# Tuning a minibinder against a bacterial PaaI family thioesterase

Target thioesterase: MNTTPLQDRLPKDSGGRICFGCGADNHRGLRIKSHMEGDECVCRFTPEEHHAAFPNILNGGIIATIMDCHAIWTSVGARHRTLGYDDTGESRTMFVTKKMTVEFLKPTPMGTELEVRARVVETRGKSSRVIVELRAKDGITARAEVTAVRVED

Starting minibinder: NLLDMGFKMTITYYISDDTGRLDAVVAFVKPSEGLAIEVYTENQGQGLHFLKAEVYRRGRMLHKKRASAIIYTEEDLIRIAMKLASEAFEEASQ

Here is the predicted structure of the unmutated complex.
């Protein structure tokens, strides 16, 4: 089992390393880290003070950014499993977001670690449909469905 | 024959968002070598399909090859996809 975050496997010269949500080299970004755990992909994230929308409530745009990027990396991890190889070195598998729908079910609190879990539930050609859930201490606070499309490069 | 070489075949059917017709991906995967050959269909109607085989090693595309064929049955699909995939793989190995 590979413990290196999926985001850290991008080649050092990859343009994807600067993404605001997940870029490993964007030190002003959220720099989320995603790991495959069986058929699910997991990201743990602790909001900082400047991510707030209201006192003690996480901004919906930050939530959407985390869920979007994590869904993309879930698609990468699922592709690795489908092809039956462990790409612990560099990974050049790329997906882009075609569509995202987010439901904000209840306010997401600040001050504690959040867990984002995702899985690919359907693949159609190069298109993957990913279900994403954001969980705080008292349950799921947001849910997303993302269509990710595998691209060449 | 790719199966004789240790590849495992899978077929995934789906309805194309672009055309509303039934399409498929026929994948030949040999995990021990990080190899995959995926054949994608583009259903034109009346049995006519355009096909594209893509050869991958450890996620990197090595080769593409296109074809067209008349496909009415899954048996047709498998036979035609196997032929195209085998040809694409041979070309990628040169």
């Amino acid at each position: 089992m590979n413990t290196t975050p999926l985001q850290d496997r991008l080649p050092k010269d990859s343009g994807g390393r600067i993404c605001f949500g997940c870029g490993a080299d964007n030190h002003r970004g959220l720099r989320i880290k995603s790991h495959m755990e069986g058929d699910e992909c997991v990201c743990r994230f602790t909001p900082e003070e400047h991510h707030a929308a209201f006192p003690n409530i996480l901004n919906g745009g930050i939530i959407a950014t985390i869920m979007d990027c994590h869904a993309i990396w879930t698609s990468v991890g699922a592709r690795h499993r489908t092809l039956g190889y462990d790409d612990t070195g560099e990974s050049r598998t790329m997906f882009v977001t075609k569509k995202m729908t987010v439901e904000f079910l209840k306010p997401t609190p600040m001050g504690t670690e959040l867990e984002v879990r995702a899985r690919v539930v359907e693949t159609r050609g190069k298109s993957s449909r990913v279900i994403v859930e954001l969980r705080a201490k008292d349950g799921i606070t947001a849910r997303a469905e993302v269509t990710a499309v595998r691209v060449e490069d | 024959n790719l199966l004789d070489m240790g590849f495992k075949m899978t077929i995934t059917y789906y309805i194309s968002d672009d055309t509303g017709r039934l399409d498929a991906v026929v994948a030949f995967v040999k995990p021990s070598e990080g190899l995959a050959i995926e054949v994608y269909t583009e259903n034109q109607g009346q049995g006519l399909h355009f096909l594209k085989a893509e050869v991958y090693r450890r996620g990197r595309m090595l080769h593409k090859k296109r074809a067209s064929a008349i496909i009415y049955t899954e048996e047709d699909l498998i036979r035609i996809a196997m032929k195209l995939a085998s040809e694409a793989f041979e070309e990628a190995s040169q």

The target site combines a helix bearing Arg79 and Leu83, strands bearing Arg124 and Arg150, and loops containing Tyr85, Gly125 and Lys126. The binder meets this largely basic surface with a β-sheet and its loops. All structures and binding effects described here are computed, not measured at the bench.

Each round mutates the parent, meaning the best design so far, and is judged against it.

## 1. T12S/Y14D/Y40D

T12S/Y14D/Y40D scores far below the parent, with no reliable binding pose. The binder's Tyr14 lies against target Arg124 and Gly125, while its Tyr40 covers Gly125 and Lys126 and hydrogen-bonds to Arg150. Aspartate suits the local charge but cannot replace a broad ring, which probably matters more than the change at peripheral Thr12.

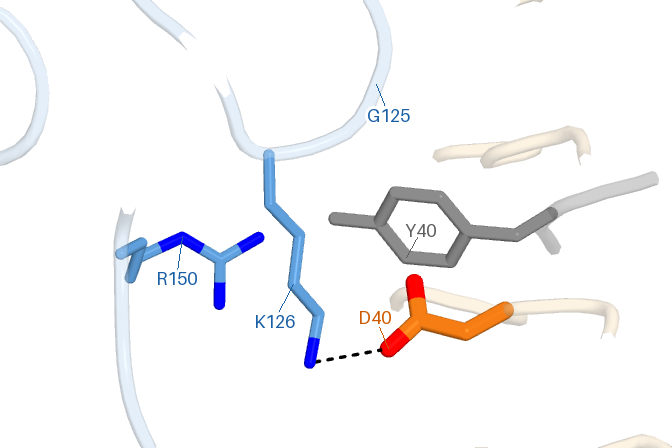
Y40D beside target Gly125, Lys126 and Arg150, with the old side chain gray, the new one orange and target residues blue. The close-ups each come from a single predicted structure, whose polar contacts are dashed; a bond that most other predictions lack is treated as absent in the text.

## 2. I15K/Y40N/M61F

I15K/Y40N/M61F also comes out far behind in the prediction and has no dependable pose. The binder again loses its ring at 40, this time to a small neutral amide. It also gains a positive charge at 15, near target Arg124, and replaces the methionine resting on target Glu152. Any of these could contribute.

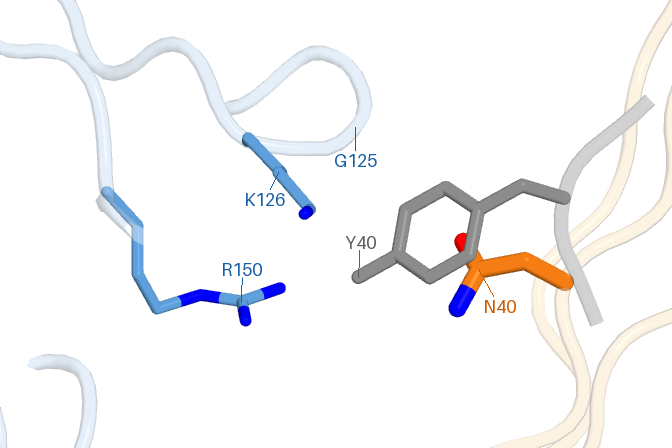
Y40N with target Gly125, Lys126 and Arg150.

## 3. T12D/Y40F/Y56H

With T12D/Y40F/Y56H, predicted affinity is higher, and this variant becomes the parent. The binder's Phe40 still covers target Gly125 and Lys126, suggesting that the ring matters more than the hydroxyl. Both replaced tyrosines give up their hydrogen bonds to target Arg150, and the new His56 and Asp12 make only glancing contact. Binder Arg58 gains a backbone-to-backbone hydrogen bond with target Arg92. No single mutation can be credited.

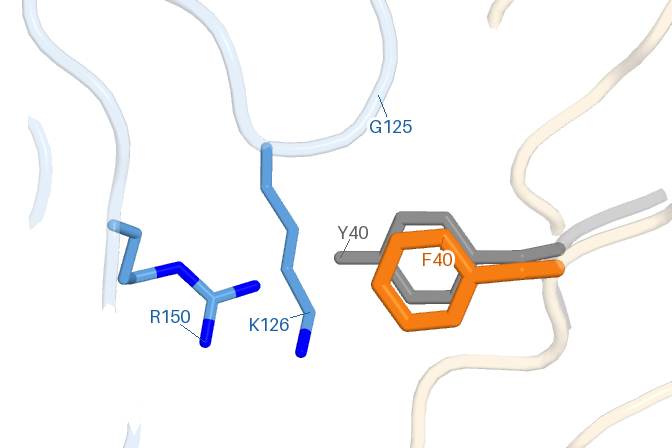
Y40F with target Gly125, Lys126 and Arg150.

## 4. S32K/R58K/I80V

S32K/R58K/I80V scores below the parent. From its loop, binder Arg58 forms a salt bridge with target Asp86 and backbone hydrogen bonds with Tyr85 and Arg92. Lysine keeps the charge but only leans on Tyr85, a plausible cause of the decline. Binder Lys32 just grazes the target, and position 80 stays clear of it.

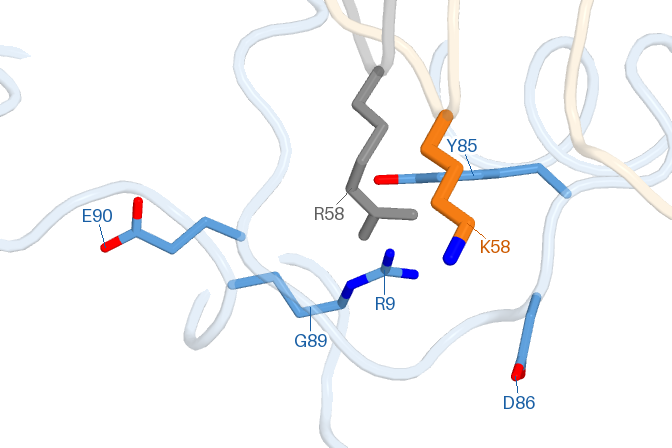
R58K with target Arg9, Tyr85, Asp86, Gly89 and Glu90.

## 5. Q46D/H63N

Q46D/H63N comes out ahead in the prediction and is carried forward. Neither binder position, 46 in a loop or 63 in a strand, holds a steady target contact before or after. Binder His56 gains a hydrogen bond to target Glu152, so the effect may be indirect, but the contacts do not show how it arises.

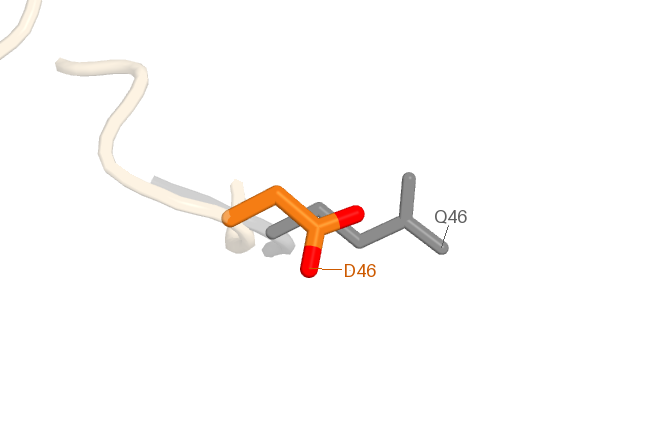
Q46D, with no target residue close enough to be drawn.

## 6. E38I/F40A/R58Y

Predicted affinity is far lower for E38I/F40A/R58Y, which finds no convincing pose. The binder loses Glu38's salt bridges to target Arg79 and Arg150, and Phe40's ring. Tyrosine also replaces Arg58, which in this parent hydrogen-bonds to the backbone of target Gly89 and Glu90. With so much removed, the losses cannot be ranked.

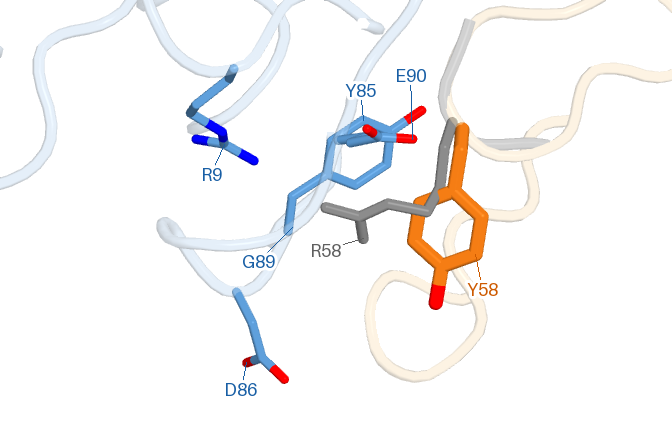
R58Y, with the variant laid onto the earlier design's pose, beside target Arg9, Tyr85, Asp86, Gly89 and Glu90.

## 7. E38K/F40S/G59N

E38K/F40S/G59N scores far below the parent, again without a trustworthy pose. Binder Lys38 would face target Arg79 and Arg150, turning attraction into likely repulsion. Serine is too small to cover target Gly125 and Lys126, and asparagine may restrict the binder loop at Gly59.

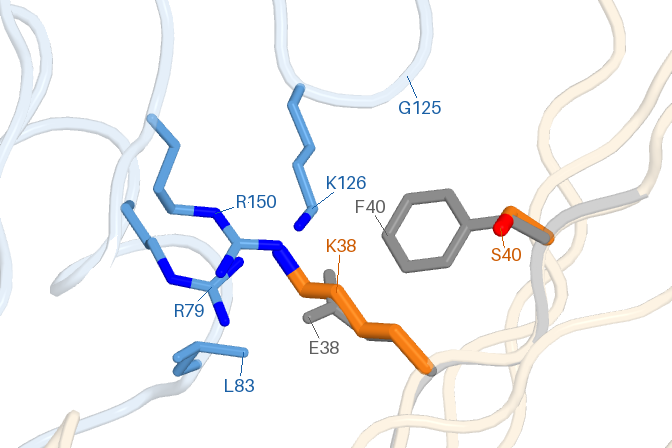
F40S and E38K, with the variant laid onto the earlier design's pose, beside target Arg79, Leu83, Gly125, Lys126 and Arg150.

## 8. K8E/M61L/T73N

K8E/M61L/T73N comes out about level in the prediction, so the parent stays. Binder Leu61 rests on target Glu152 as methionine does, a swap between similarly sized nonpolar side chains. Binder positions 8 and 73 remain off the interface. The binder's His56 gains packing on target Glu152, while its Pro31 loses packing on Leu83.

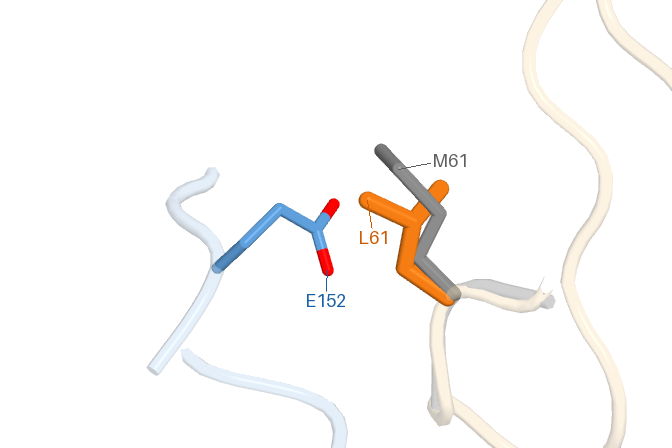
M61L with target Glu152.

## 9. P31I/E38I/E54D

For P31I/E38I/E54D, predicted affinity is far lower and the pose is unresolved. Isoleucine replaces the binder proline lying on target Leu83 and Gly84, and binder position 38 again loses its charge. Binder Glu54 pairs with target Lys126, and the shorter aspartate may not reach as well.

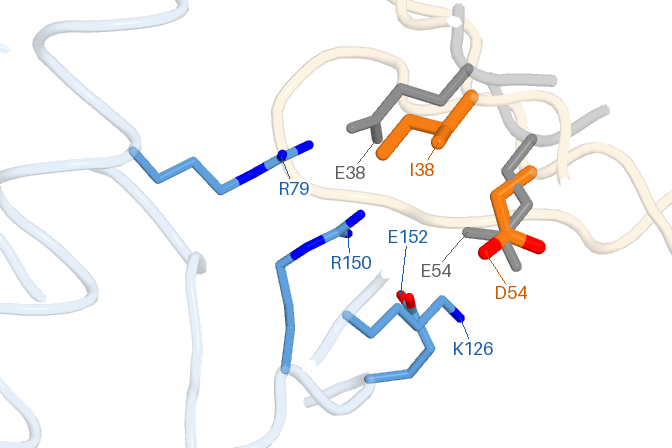
E54D and E38I, with the variant laid onto the earlier design's pose, beside target Arg79, Lys126, Arg150 and Glu152.

## 10. V25S/P31D

V25S/P31D scores below the parent. Binder Asp31 only brushes target Thr82, giving up proline's packing on Leu83 and Gly84, and Ser25 loses valine's light touch on target Gly125. Binder His56 switches its hydrogen bond from target Glu152 to Arg150, and Gly59 gains a backbone hydrogen bond to target Tyr85. These apparently do not repay the lost packing.

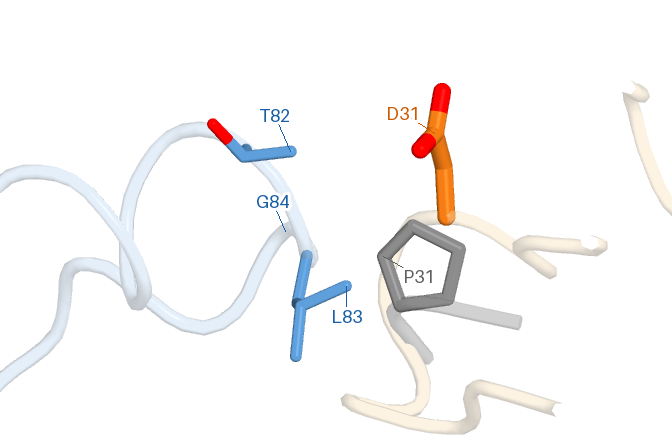
P31D with target Thr82, Leu83 and Gly84.

## 11. A36L/R60W

A36L/R60W comes out far behind in the prediction. Binder Leu36 still meets target Leu83, and Trp60 settles against target Arg92, which arginine only grazes. Binder Lys64 also gains a salt bridge to target Glu152. Yet the binder loses Pro31's packing on Leu83, Phe40's on Gly125 and His56's bond to Glu152. The new side chains may unsettle the surrounding fit.

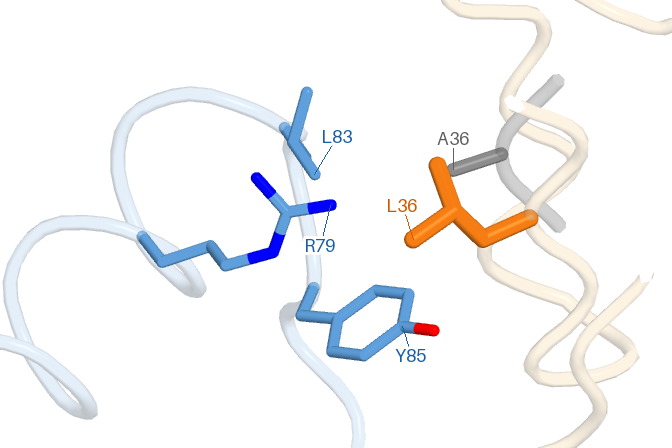
A36L with target Arg79, Leu83 and Tyr85.

## 12. Y14F/A36F/G59A

Y14F/A36F/G59A scores far below the parent and yields no reliable pose. The binder keeps a ring at 14, but gains a rigid one at 36, facing target Leu83, and loses its flexible loop glycine. Poor fit at either of the latter positions is plausible, though unproven.

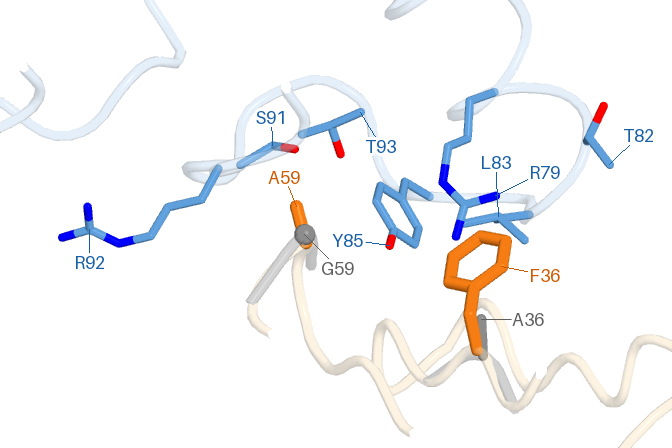
G59A and A36F, with the variant laid onto the earlier design's pose, beside target Arg79, Thr82, Leu83, Tyr85, Ser91, Arg92 and Thr93.

## 13. V25I/P31R/R58L

Predicted affinity falls far below the parent's with V25I/P31R/R58L. Binder Ile25 packs on target Gly125, Arg31 hydrogen-bonds to the backbone of target Arg81 and Thr82, and Glu54 gains a salt bridge to target Arg150. However, binder Leu58 merely rests on target Tyr85, losing arginine's bonds to Gly89, Glu90 and Arg92, and His56 releases target Glu152. As in round 4, losing Arg58's polar contacts may be costly.

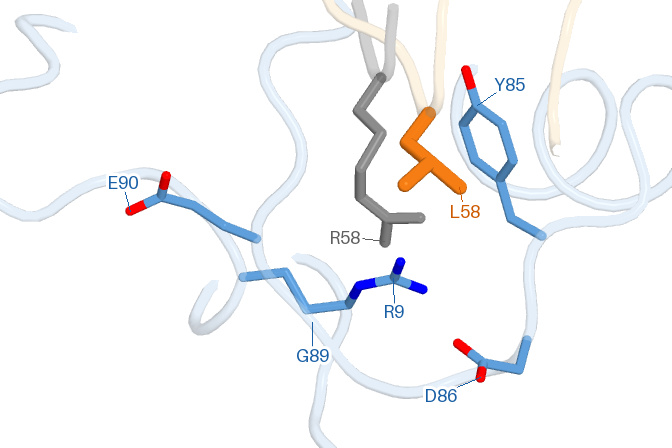
R58L with target Arg9, Tyr85, Asp86, Gly89 and Glu90.

## 14. A36R/K52E/F89L

A36R/K52E/F89L scores above the parent and replaces it. Binder Lys52 has no steady contact, whereas Glu52 forms a salt bridge with target Lys126. Binder Arg36 packs on target Leu83 despite the like charge of Arg79 nearby, perhaps helped by its long, flexible stem. Position 89, in the binder's helix, stays off the interface.

The pose also shifts. The binder's Val29 and Pro31 leave target Leu83, and its Ile15 loses a backbone hydrogen bond to Arg124. In exchange, binder Asp18 pairs with target Lys98, and Glu54 adds salt bridges to Arg79 and Arg150. Better charge matching is a reasonable explanation, although no mutation is tested alone.

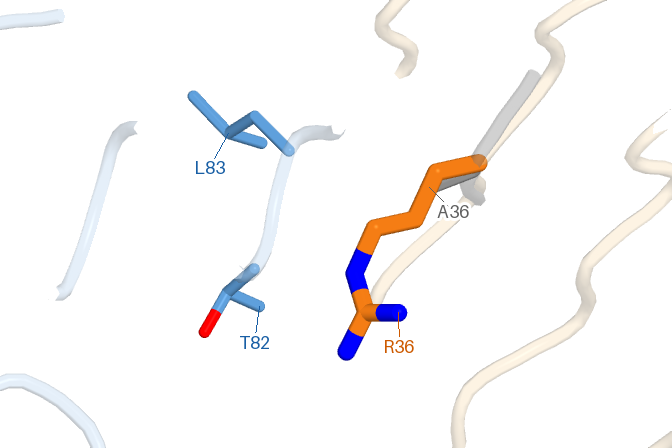
A36R, with the old binder laid onto the new pose, beside target Thr82 and Leu83.

## 15. E54V/R60E

E54V/R60E comes out far behind in the prediction. Binder Glu54 now links target Arg79, Lys126 and Arg150, while Arg60 packs on target Tyr85 and hydrogen-bonds to it and to the Glu90 backbone. Neither replacement holds a steady contact, which probably explains the drop. Binder Arg36 and His56 also lose their packing on target Leu83 and hydrogen bond to Asp153, respectively.

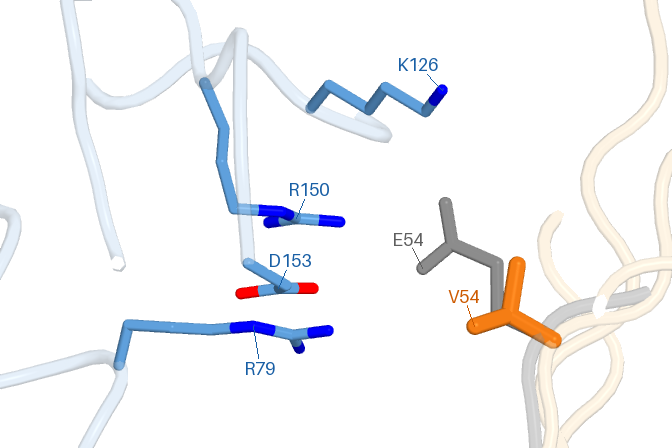
E54V with target Arg79, Lys126, Arg150 and Asp153.

## 16. I15F/E54A/H56Y

With I15F/E54A/H56Y, predicted affinity is lower. Binder Tyr56 keeps histidine's contacts with target Leu83 and Asp153 and adds a hydrogen bond to Arg79, while Phe15 makes a backbone hydrogen bond to target Arg124. But binder Ala54 forms none of glutamate's salt bridges, Glu52 lets go of target Lys126, and Arg60 releases the Glu90 backbone. The gains may soften these losses without offsetting them.

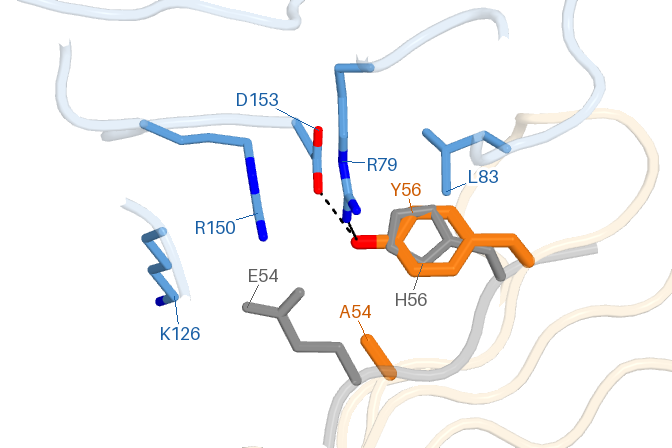
H56Y and E54A with target Arg79, Leu83, Lys126, Arg150 and Asp153.

## 17. R36H/E54R/R60K

R36H/E54R/R60K scores far below the parent, with no dependable pose. Binder Arg54 would put a positive charge among target Arg79, Lys126 and Arg150, making repulsion a likely cause. The other mutations remove the binder arginines that rest on target Leu83 and Tyr85.

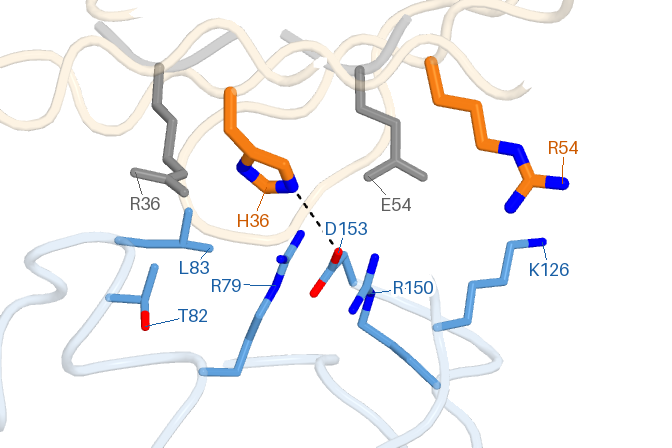
E54R and R36H with target Arg79, Thr82, Leu83, Lys126, Arg150 and Asp153.

## The best design

The round 14 design is the best overall. It carries T12D/Y40F/Y56H, Q46D/H63N and A36R/K52E/F89L, and scores far above the start, with a confidently predicted interface.

Final minibinder: NLLDMGFKMTIDYYISDDTGRLDAVVAFVKPSEGLRIEVFTENQGDGLHFLEAEVHRRGRMLNKKRASAIIYTEEDLIRIAMKLASEALEEASQ

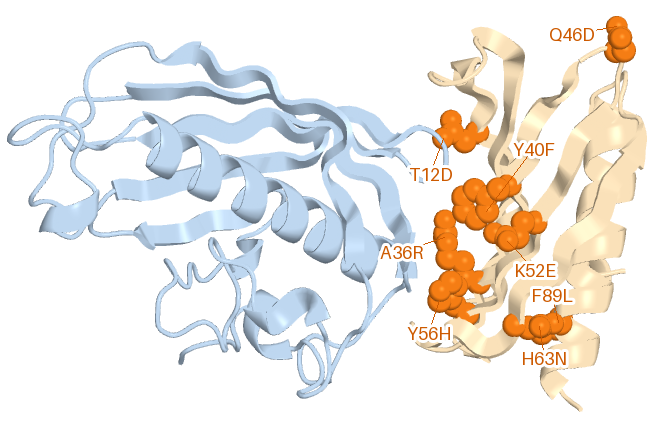
The whole final complex, with the target pale blue, the binder pale orange and side chains that differ from the start as orange spheres.

## What this target wants from a binder

The predictions favor acidic side chains facing the target's basic patch. Binder Glu54 sits centrally among target Arg79, Lys126 and Arg150, supported by Glu38 at Arg79 and Glu52 at Lys126. From a binder loop, Asp17 and Asp18 reach target Arg124 and Lys98.

They also favor aromatic rings over the target's Gly125 loop, with Tyr14 and either phenylalanine or tyrosine at binder position 40. Elsewhere, side chains that can both pack and carry polar groups fit well: binder Arg36 on target Leu83, His56 on Leu83 and Asp153, and Arg60 on Tyr85 and the Glu90 backbone. Before the pose shifts, binder Arg58 holds that same target loop.

Avoid small polar residues or alanine at binder position 40, removing or reversing the charge at 38 or 54, and leucine or phenylalanine at 36. Because mutations are always tested in groups, these are inferred preferences. Across the rounds, the predictions favor keeping the charge network and ring packing intact over adding isolated contacts at their expense.